Designing a helical minibinder against an Rrf2 family regulator

The site on this Rrf2 family transcriptional regulator, from unclassified Candidatus Omnitrophota, poses a problem of mixed chemistry. A binder has to cover a long, largely helical stretch of nonpolar side chains while accommodating the charged groups around it, which are costly to take out of water without a partner.

Target sequence: MRISARCDYACKALLELTLYWPNKKPVQLHTISDHQGIPTKYLVHILIQLKRMGLIESIRGKQGGYNLTKHPNEITLGEVIRDTGGPLLPLAKTVAKSKSAFASIWEEVEGAMAKVLDKVTFEDIVNKVRDKERALIYQI

Starting binder sequence: NSLSSSDKIEKFLKESYKIIMKKFKKLLKKYKGNEELYKQLKEARENFKDLYEYVMKLMNGAQ

Predicted starting complex, target first:
């Protein structure tokens, strides 16, 4: 599997929070865990990382949980993947250090990928998910 | 006949995939004689393909 579990769970947690946007009540940890199939202990670490990235906030108390800190159209898929999974195009460190022409090729391809992924927001993803769900409801 | 915003992002992703895959094809041809770079470019192409498939899977709401 080329996408790490950390990256996958981070994207799924953000997708879940985006589904509730703009919610007035925080989304509870167990809701995210149950709906996205993320082990609770692992999800705690994911949410800590997402909070460090400034993408979510935690609310204390019995009515507590998690909210996005900003509109999902401001959260790009590219930034999440980079911060949870490393560079968009992993490069062998020995090759990157040894050749400037090779580094230039890598920068060109990685830049093209980043340009694409940095235009895809979590709002875009949820809109597509909802459109697909509506299409399925109207079948038969 | 305008595309919905969700259809526009899907079209953008598909067109971008084609463009980047063409870049990989050109690079693989150009560097066929460099065994280490060729191997790294092939691995990068496969990683990109898996990433694209992951993004499309997210947009389908798969769990």
């Amino acid at each position: 599997m080329r996408i790490s579990a950390r990256c996958d769970y981070a994207c799924k947690a953000l997708l879940e929070l985006t589904l509730y946007w703009p919610n007035k009540k925080p989304v509870q940890l167990h809701t995210i865990s149950d709906h996205q199939g993320i082990p609770t202990k692992y999800l705690v670490h994911i949410l800590i990382q997402l909070k460090r990235m400034g993408l979510i906030e935690s609310i204390r108390g019995k009515q507590g949980g998690y909210n996005l800190t900003k509109h999902p159209n401001e959260i790009t898929l590219g930034e999440v993947i980079r911060d949870t999974g490393g560079p968009l195009l992993p490069l062998a460190k020995t090759v990157a250090k040894s050749k400037s022409a090779f580094a230039s090729i890598w920068e060109e391809v990685e830049g093209a990928m980043a340009k694409v992924l940095d235009k895809v927001t979590f709002e875009d993803i949820v809109n597509k998910v909802r459109d697909k769900e509506r299409a399925l409801i109207y079948q038969i | 006949n305008s595309l919905s915003s969700s259809d526009k992002i899907e079209k953008f992703l598909k067109e971008s995939y084609k463009i980047i895959m063409k870049k990989f094809k050109k690079l693989l041809k150009k560097y066929k004689g460099n065994e280490e770079l060729y191997k790294q470019l092939k691995e990068a192409r496969e990683n990109f393909k898996d990433l694209y498939e992951y993004v499309m899977k997210l947009m389908n709401g798969a769990q």

The 63-residue binder lays two helices across the site. Each round makes replacements in the current lead, the best design so far, which is initially the starting binder. All structures and outcomes come from computed predictions of the interface, not from measurements.

1. With I9Y and L41F, the modelled interaction gets much weaker, and the starting binder remains the lead. In the binder's first helix, Ile9 lies against target Val120 and Asp124, whereas tyrosine keeps only Asp124. Nearby, binder Ser6 and Glu10 lose some packing, suggesting that the ring disturbs this end of the helix. In the second helix, Phe41 meets target Trp106 as leucine does, though it may share the blame.

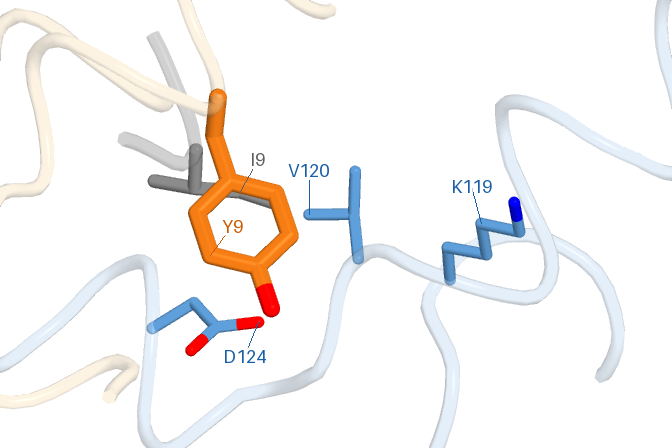
I9Y is shown with the old side chain in gray, the new one in orange, and target Lys119, Val120 and Asp124 in blue. These views use one predicted model apiece and draw its polar contacts as dashes; the text goes by what most predictions agree on, which may be fewer bonds.

2. S4R, S16T and A44G make the modelled interaction weaker and are dropped. Binder Ala44 rests on target Trp106, which glycine hardly reaches. Glycine also tends to destabilize helices, so the cost may be twofold. Binder Thr16 keeps the contact with target Val116, while Arg4, in a loop, finds no stable partner.

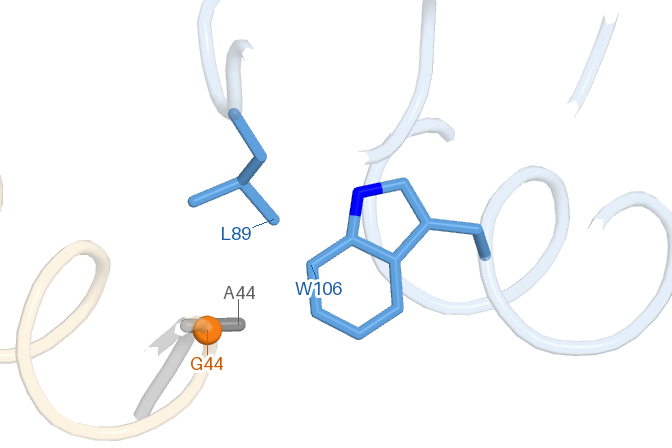
A44G is shown beside target Leu89 and Trp106.

3. The pair E43Y and M59Q weakens the modelled interaction, leaving the lead unchanged. Binder position 43 has no lasting contact with either side chain, and Gln59 meets target Ile125 and Lys128 just as methionine does. The contacts do not explain the loss, although a polar amide may be a poorer neighbor for isoleucine.

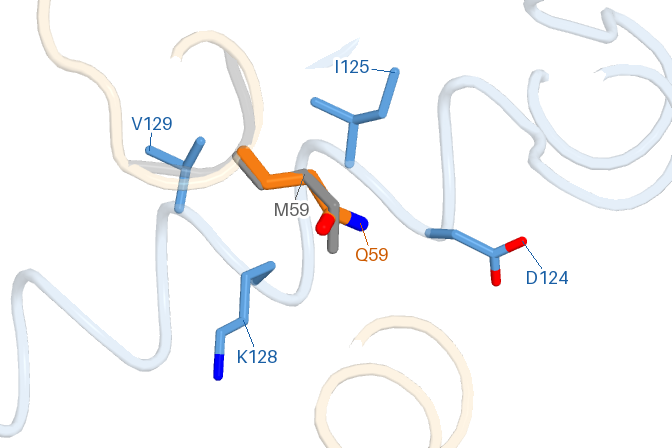
M59Q is shown with target Asp124, Ile125, Lys128 and Val129.

4. After K23N and V55R, the modelled interaction is far weaker, and neither is kept. The variant cannot be placed reliably on the target, so only the old contacts offer clues. Binder Lys23 forms a salt bridge with target Glu108, and Val55 sits against target Leu77. Removing a charge pair and pushing a long, charged side chain toward a leucine could each be costly.

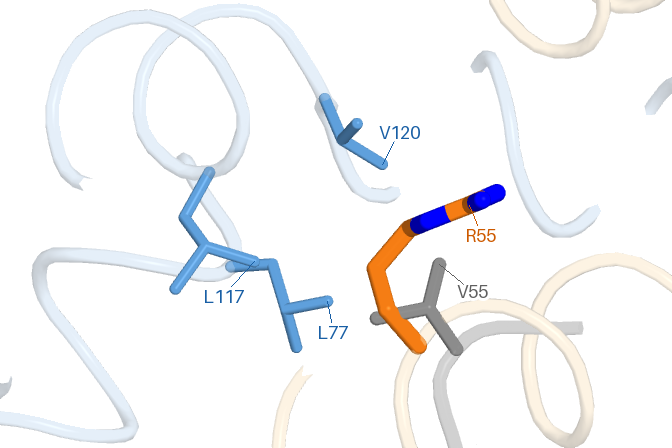
V55R is shown near target Leu77, Leu117 and Val120.

5. F12Q and Y54L give a weaker modelled interaction and are set aside. Binder Phe12 covers target Val116 and Lys119, while glutamine holds neither. Binder Tyr54 touches target Ile3 and hydrogen-bonds to Asp8, whereas leucine here only rests against Asp8. Both replacements remove an aromatic ring, and this round cannot separate their effects.

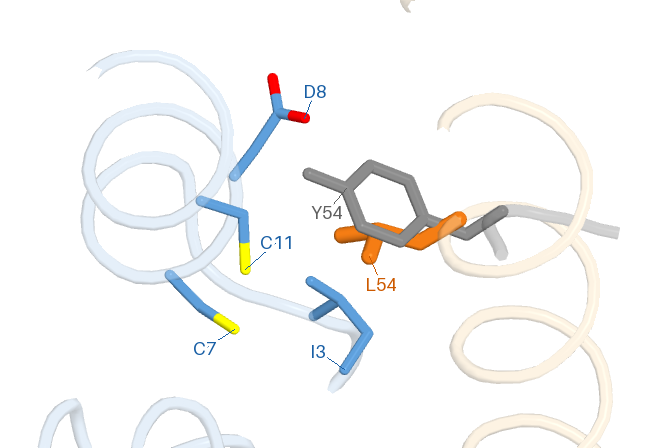
Y54L is shown with target Ile3, Cys7, Asp8 and Cys11.

6. I9M with L13V leaves the modelled interaction about the same, so the lead stands. Binder Met9 preserves the contacts with target Val120 and Asp124, while the shorter Val13 loosens leucine's hold on target Val120. Modest changes among nonpolar side chains appear tolerable in this combination.

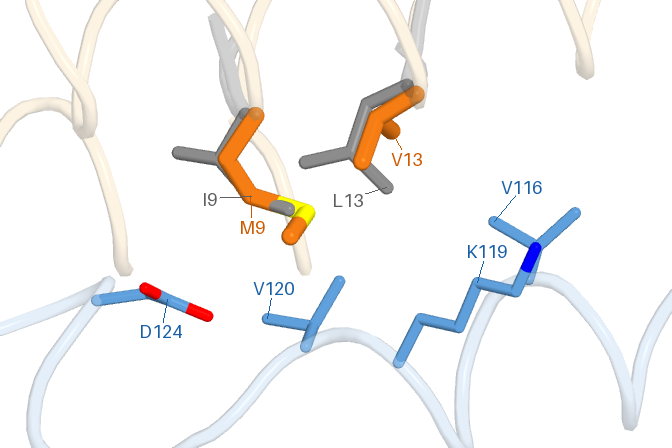
I9M and L13V are shown against target Val116, Lys119, Val120 and Asp124.

7. E10K and I20Y weaken the modelled interaction sharply and are discarded. Binder Glu10 forms a salt bridge with target Lys128, so lysine replaces an attraction with neighboring positive charges. Binder Ile20 contacts target Ala112 and Met113, while tyrosine shifts to Val109 and Ala112. Both repulsion and the altered packing are plausible causes.

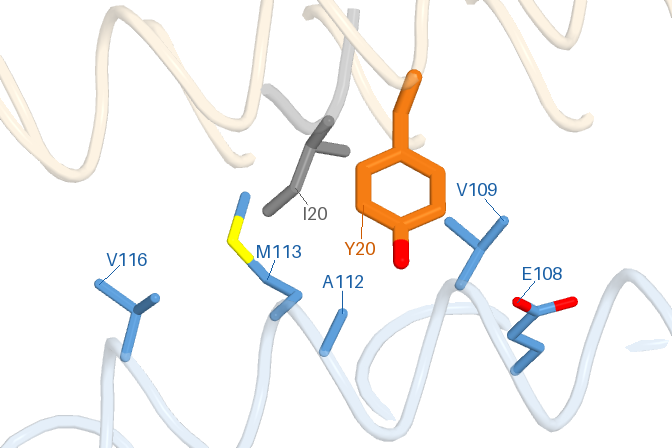
I20Y is shown among target Glu108, Val109, Ala112, Met113 and Val116.

8. With I9V, F48A and L58A, the modelled interaction gets weaker, and the lead holds. Binder Val9 keeps isoleucine's partners, and Ala48 still reaches target Met113, but Ala58 only grazes target Ile125, where leucine sits snugly. The alanines probably bury less nonpolar surface. A contact can persist while covering much less of its partner.

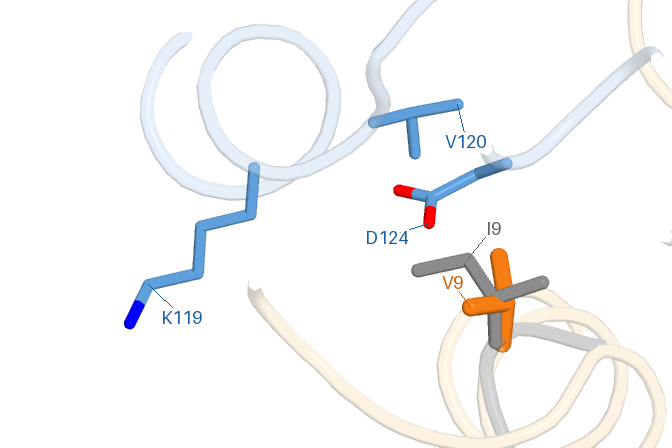
I9V is shown beside target Lys119, Val120 and Asp124.

9. F12L, L51E and N60D produce a much weaker modelled interaction and are not retained. Binder Leu51 lies against target Ile3 and Leu117. Glutamate instead sits by target Ile3 and Leu88, nonpolar neighbors that probably cannot compensate its charge. Binder Leu12 also gives up most of phenylalanine's packing. Asp60 trades a hydrogen bond for a salt bridge with target Lys132, but this does not rescue the set.

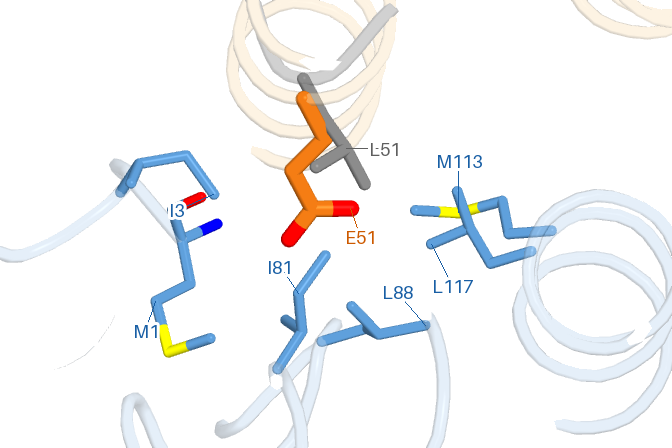
L51E is shown among target Ile3, Ile81, Leu88 and Leu117.

10. Under L27M and L41M, the modelled interaction is essentially unchanged, and so the lead stays. Binder Met27 adds target Val109 to the existing Ile105 contact, and Met41 adds target Phe102 to Trp106. Extra contacts need not bring a gain, perhaps because holding a flexible methionine in place has its own cost.

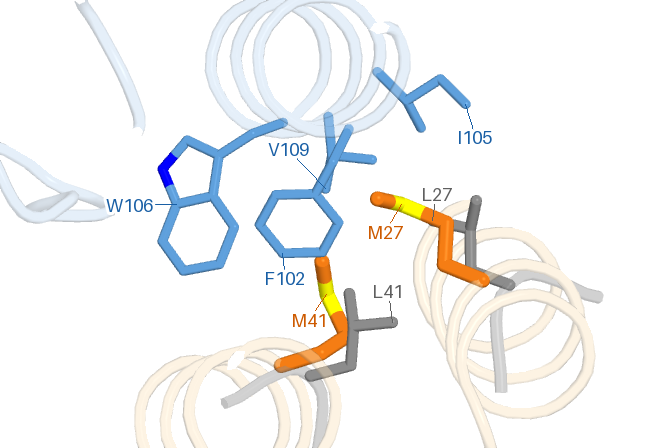
L27M and L41M are shown with target Phe102, Ile105, Trp106 and Val109.

11. L37F and N47Y make the modelled interaction stronger, and this variant becomes the current lead. Binder Leu37 touches target Phe102, while phenylalanine extends to Ile105 and Trp106 too. Binder Tyr47 gives up asparagine's hydrogen bond to target Arg2, but stays against that residue and reaches Leu88 and Pro90 in a target loop. Both rings, on the second helix, plausibly cover more nonpolar surface, though neither can be credited alone.

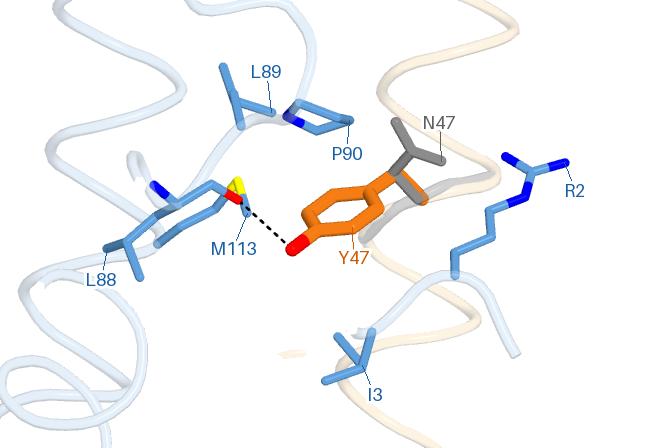
N47Y is shown with target Arg2, Leu88, Leu89 and Pro90.

12. Adding F12Y and E43L to the new lead leaves the modelled interaction about level, and neither is adopted. Binder Tyr12 covers target Val116 and Lys119 as phenylalanine does, suggesting that the added hydroxyl is tolerated. Binder Glu43 only brushes target Leu91, and leucine finds no regular partner.

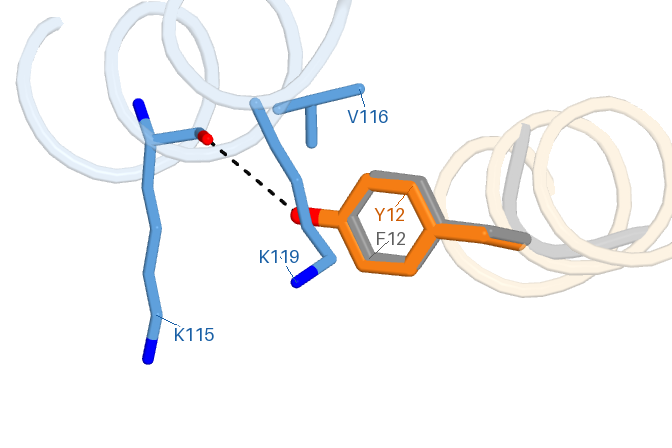
F12Y is shown beside target Lys115, Val116 and Lys119.

13. I9L together with I20L weakens the modelled interaction, so both isoleucines stay. Binder Leu9 retains target Val120 and Asp124, but Leu20 loses target Ala112 and keeps only Met113. Binder Ser6 also slips off target Asn127. Because leucine and isoleucine are isomers, the result suggests that the position of the branch matters at one or both sites.

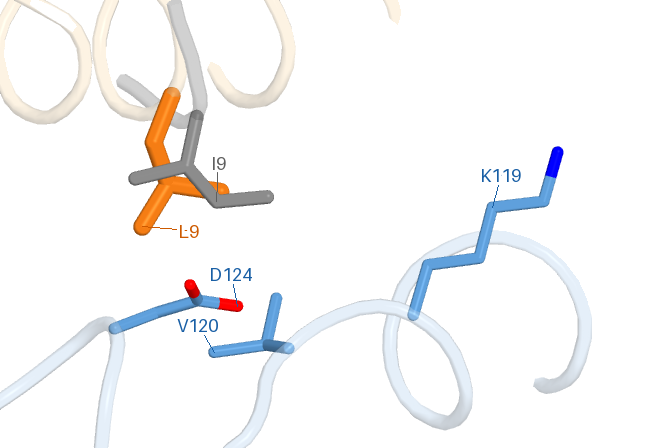
I9L is shown with target Lys119, Val120 and Asp124.

14. With F37M, L41M and M59I, the modelled interaction becomes far weaker, and the lead is unchanged. Binder Met37 loses the ring's contact with target Ile105, and Ile59 loses target Ile125 while keeping Lys128. Binder Met41 still meets target Trp106. Since L41M is tolerated in round 10, the other replacements are the likelier causes, though the background differs.

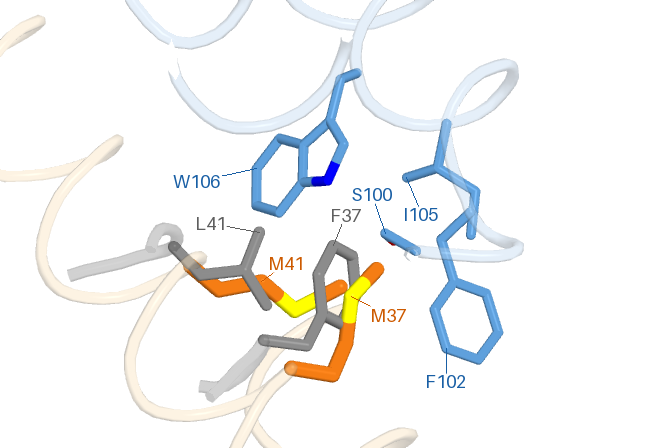
F37M and L41M are shown near target Phe102, Ile105 and Trp106.

15. F12M, Y31I and M59N greatly weaken the modelled interaction and are dropped. Binder Met12 loses target Val116, Ile31 loses target Ile105, and Asn59 scarcely reaches target Ile125 and Lys128. The salt bridge from binder Asp7 to target Lys128 disappears as well. Packing thins at widely separated points, so the damage may be cumulative.

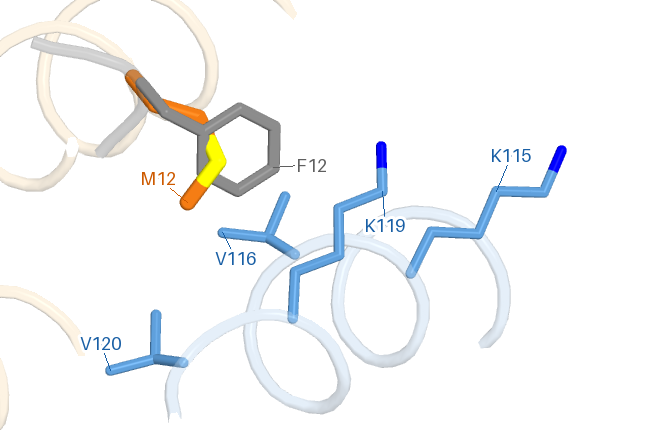
F12M is shown with target Lys115, Val116, Lys119 and Val120.

16. S6A, F24L and M59F yield a weaker modelled interaction, and none goes forward. Binder Ala6 lacks the hydroxyl that hydrogen-bonds to target Asp131, and Leu24 offers target Val109 a smaller side chain. Binder Phe59 adds target Val120 and Asp124 to methionine's contacts. Either that broader reach brings no benefit, or the other changes outweigh it.

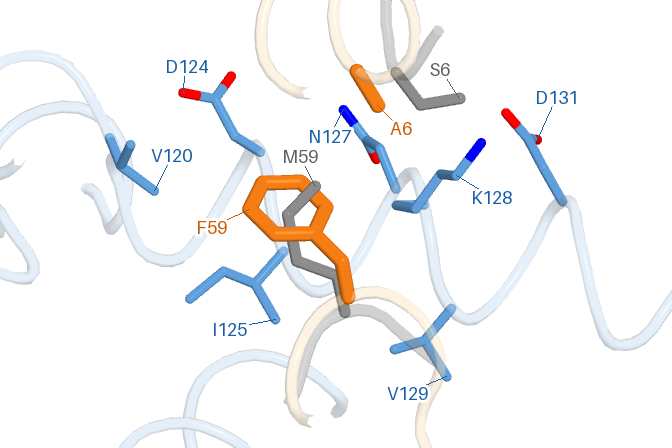
M59F and S6A are shown with target Val120, Asp124, Ile125, Asn127, Lys128 and Asp131.

17. After S16W and Q63L, the modelled interaction gets weaker, and the lead stands. Binder Ser16 touches target Val116, while tryptophan also reaches Met113 and Leu117 and hydrogen-bonds to the target backbone at Ala112 and Met113. At the binder's tail, Leu63 loses only glancing contacts. The contacts alone do not account for the decline, although so large a ring may crowd the interface.

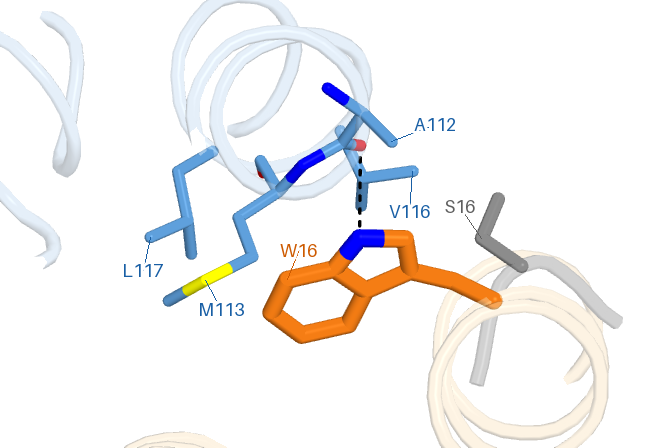
S16W is shown against target Ala112, Met113, Val116 and Leu117.

18. The set F12M, Y47M and Q63D weakens the modelled interaction and is not kept. Binder Met47 exchanges tyrosine's contacts with target Arg2, Leu88 and Pro90 for Met1 alone. Binder Met12 merely skims the patch that phenylalanine covers, and Asp63 has no stable partner. The result is consistent with a preference for rings at binder positions 12 and 47, without isolating either.

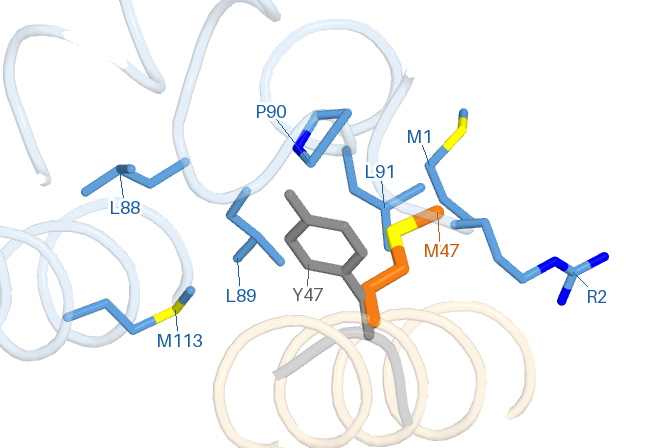
Y47M is shown with target Met1, Arg2, Leu88 and Pro90.

19. With F48W, Y54L and A62G, the modelled interaction gets stronger, and the variant becomes the current lead. Binder Trp48 keeps target Met113 and adds Val116. Binder Leu54 stays against target Ile3 and Asp8 but loses the Asp8 hydrogen bond and the Cys11 contact. Gly62, unlike alanine, lightly brushes target Lys12, Leu15 and Gln36. Elsewhere, binder Asp50 gains target Ile3 and binder Leu51 gains target Ile81, although binder Lys57 approaches the like-charged target Lys12. The second helix may be settling into a better fit. Y54L also belongs to the weaker variant of round 5, so its own contribution remains uncertain.

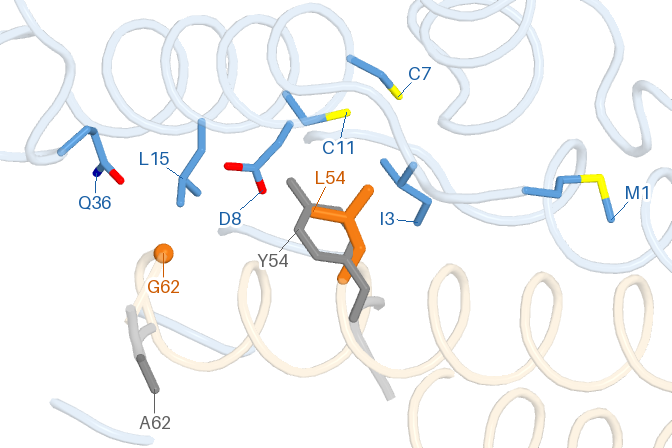
Y54L and A62G are shown with target Ile3, Asp8, Cys11, Leu15 and Gln36.

The best design overall is the lead from round 19, which carries L37F, N47Y, F48W, Y54L and A62G. Its modelled interaction is much stronger than that of the starting binder, and its interface is predicted with confidence.

Final binder sequence: NSLSSSDKIEKFLKESYKIIMKKFKKLLKKYKGNEEFYKQLKEAREYWKDLYELVMKLMNGGQ

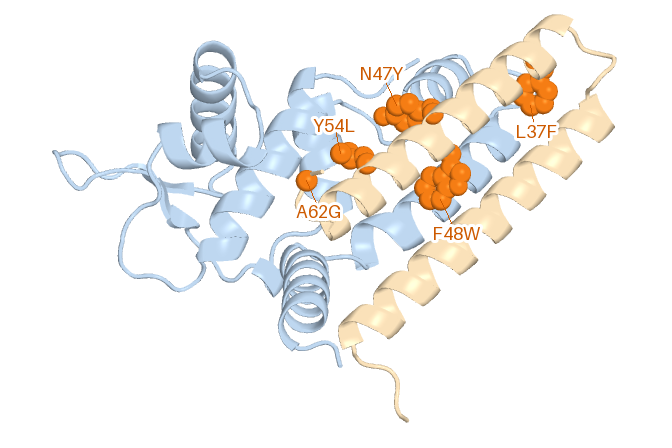
The whole final complex is shown with the target in pale blue, the binder in pale orange, and the side chains that differ from the start as orange spheres.

Against this target, the predictions favor broad nonpolar coverage with aromatic rings in particular places. On the binder's second helix, Phe37 covers target Phe102, Ile105 and Trp106, Tyr47 spans the target's N terminus and the loop around Pro90, and Trp48 lies over target Met113 and Val116. Nonpolar residues at binder positions 51, 55, 58 and 59 continue that surface. On the first helix, the favored pattern is phenylalanine or tyrosine at 12, an aliphatic side chain at 9, a small residue at 16, isoleucine at 20 and rings at 24 and 31.

Around this core, the favored designs keep complementary polar partners: binder Asp7 and Glu10 with target Lys128, binder Lys23 with target Glu108, binder Asp50 with target Arg2, and binder Ser6 with target Asp131. The predictions disfavor variants with a charge at binder position 51 or 55, a positive residue at 10, a polar amide at 59, glycine at 44, or a bulky ring at 9, 16 or 20. Because the replacements come in groups, each of these preferences is an inference, and together they suggest that matching the local shape and polarity matters more than simply adding contacts.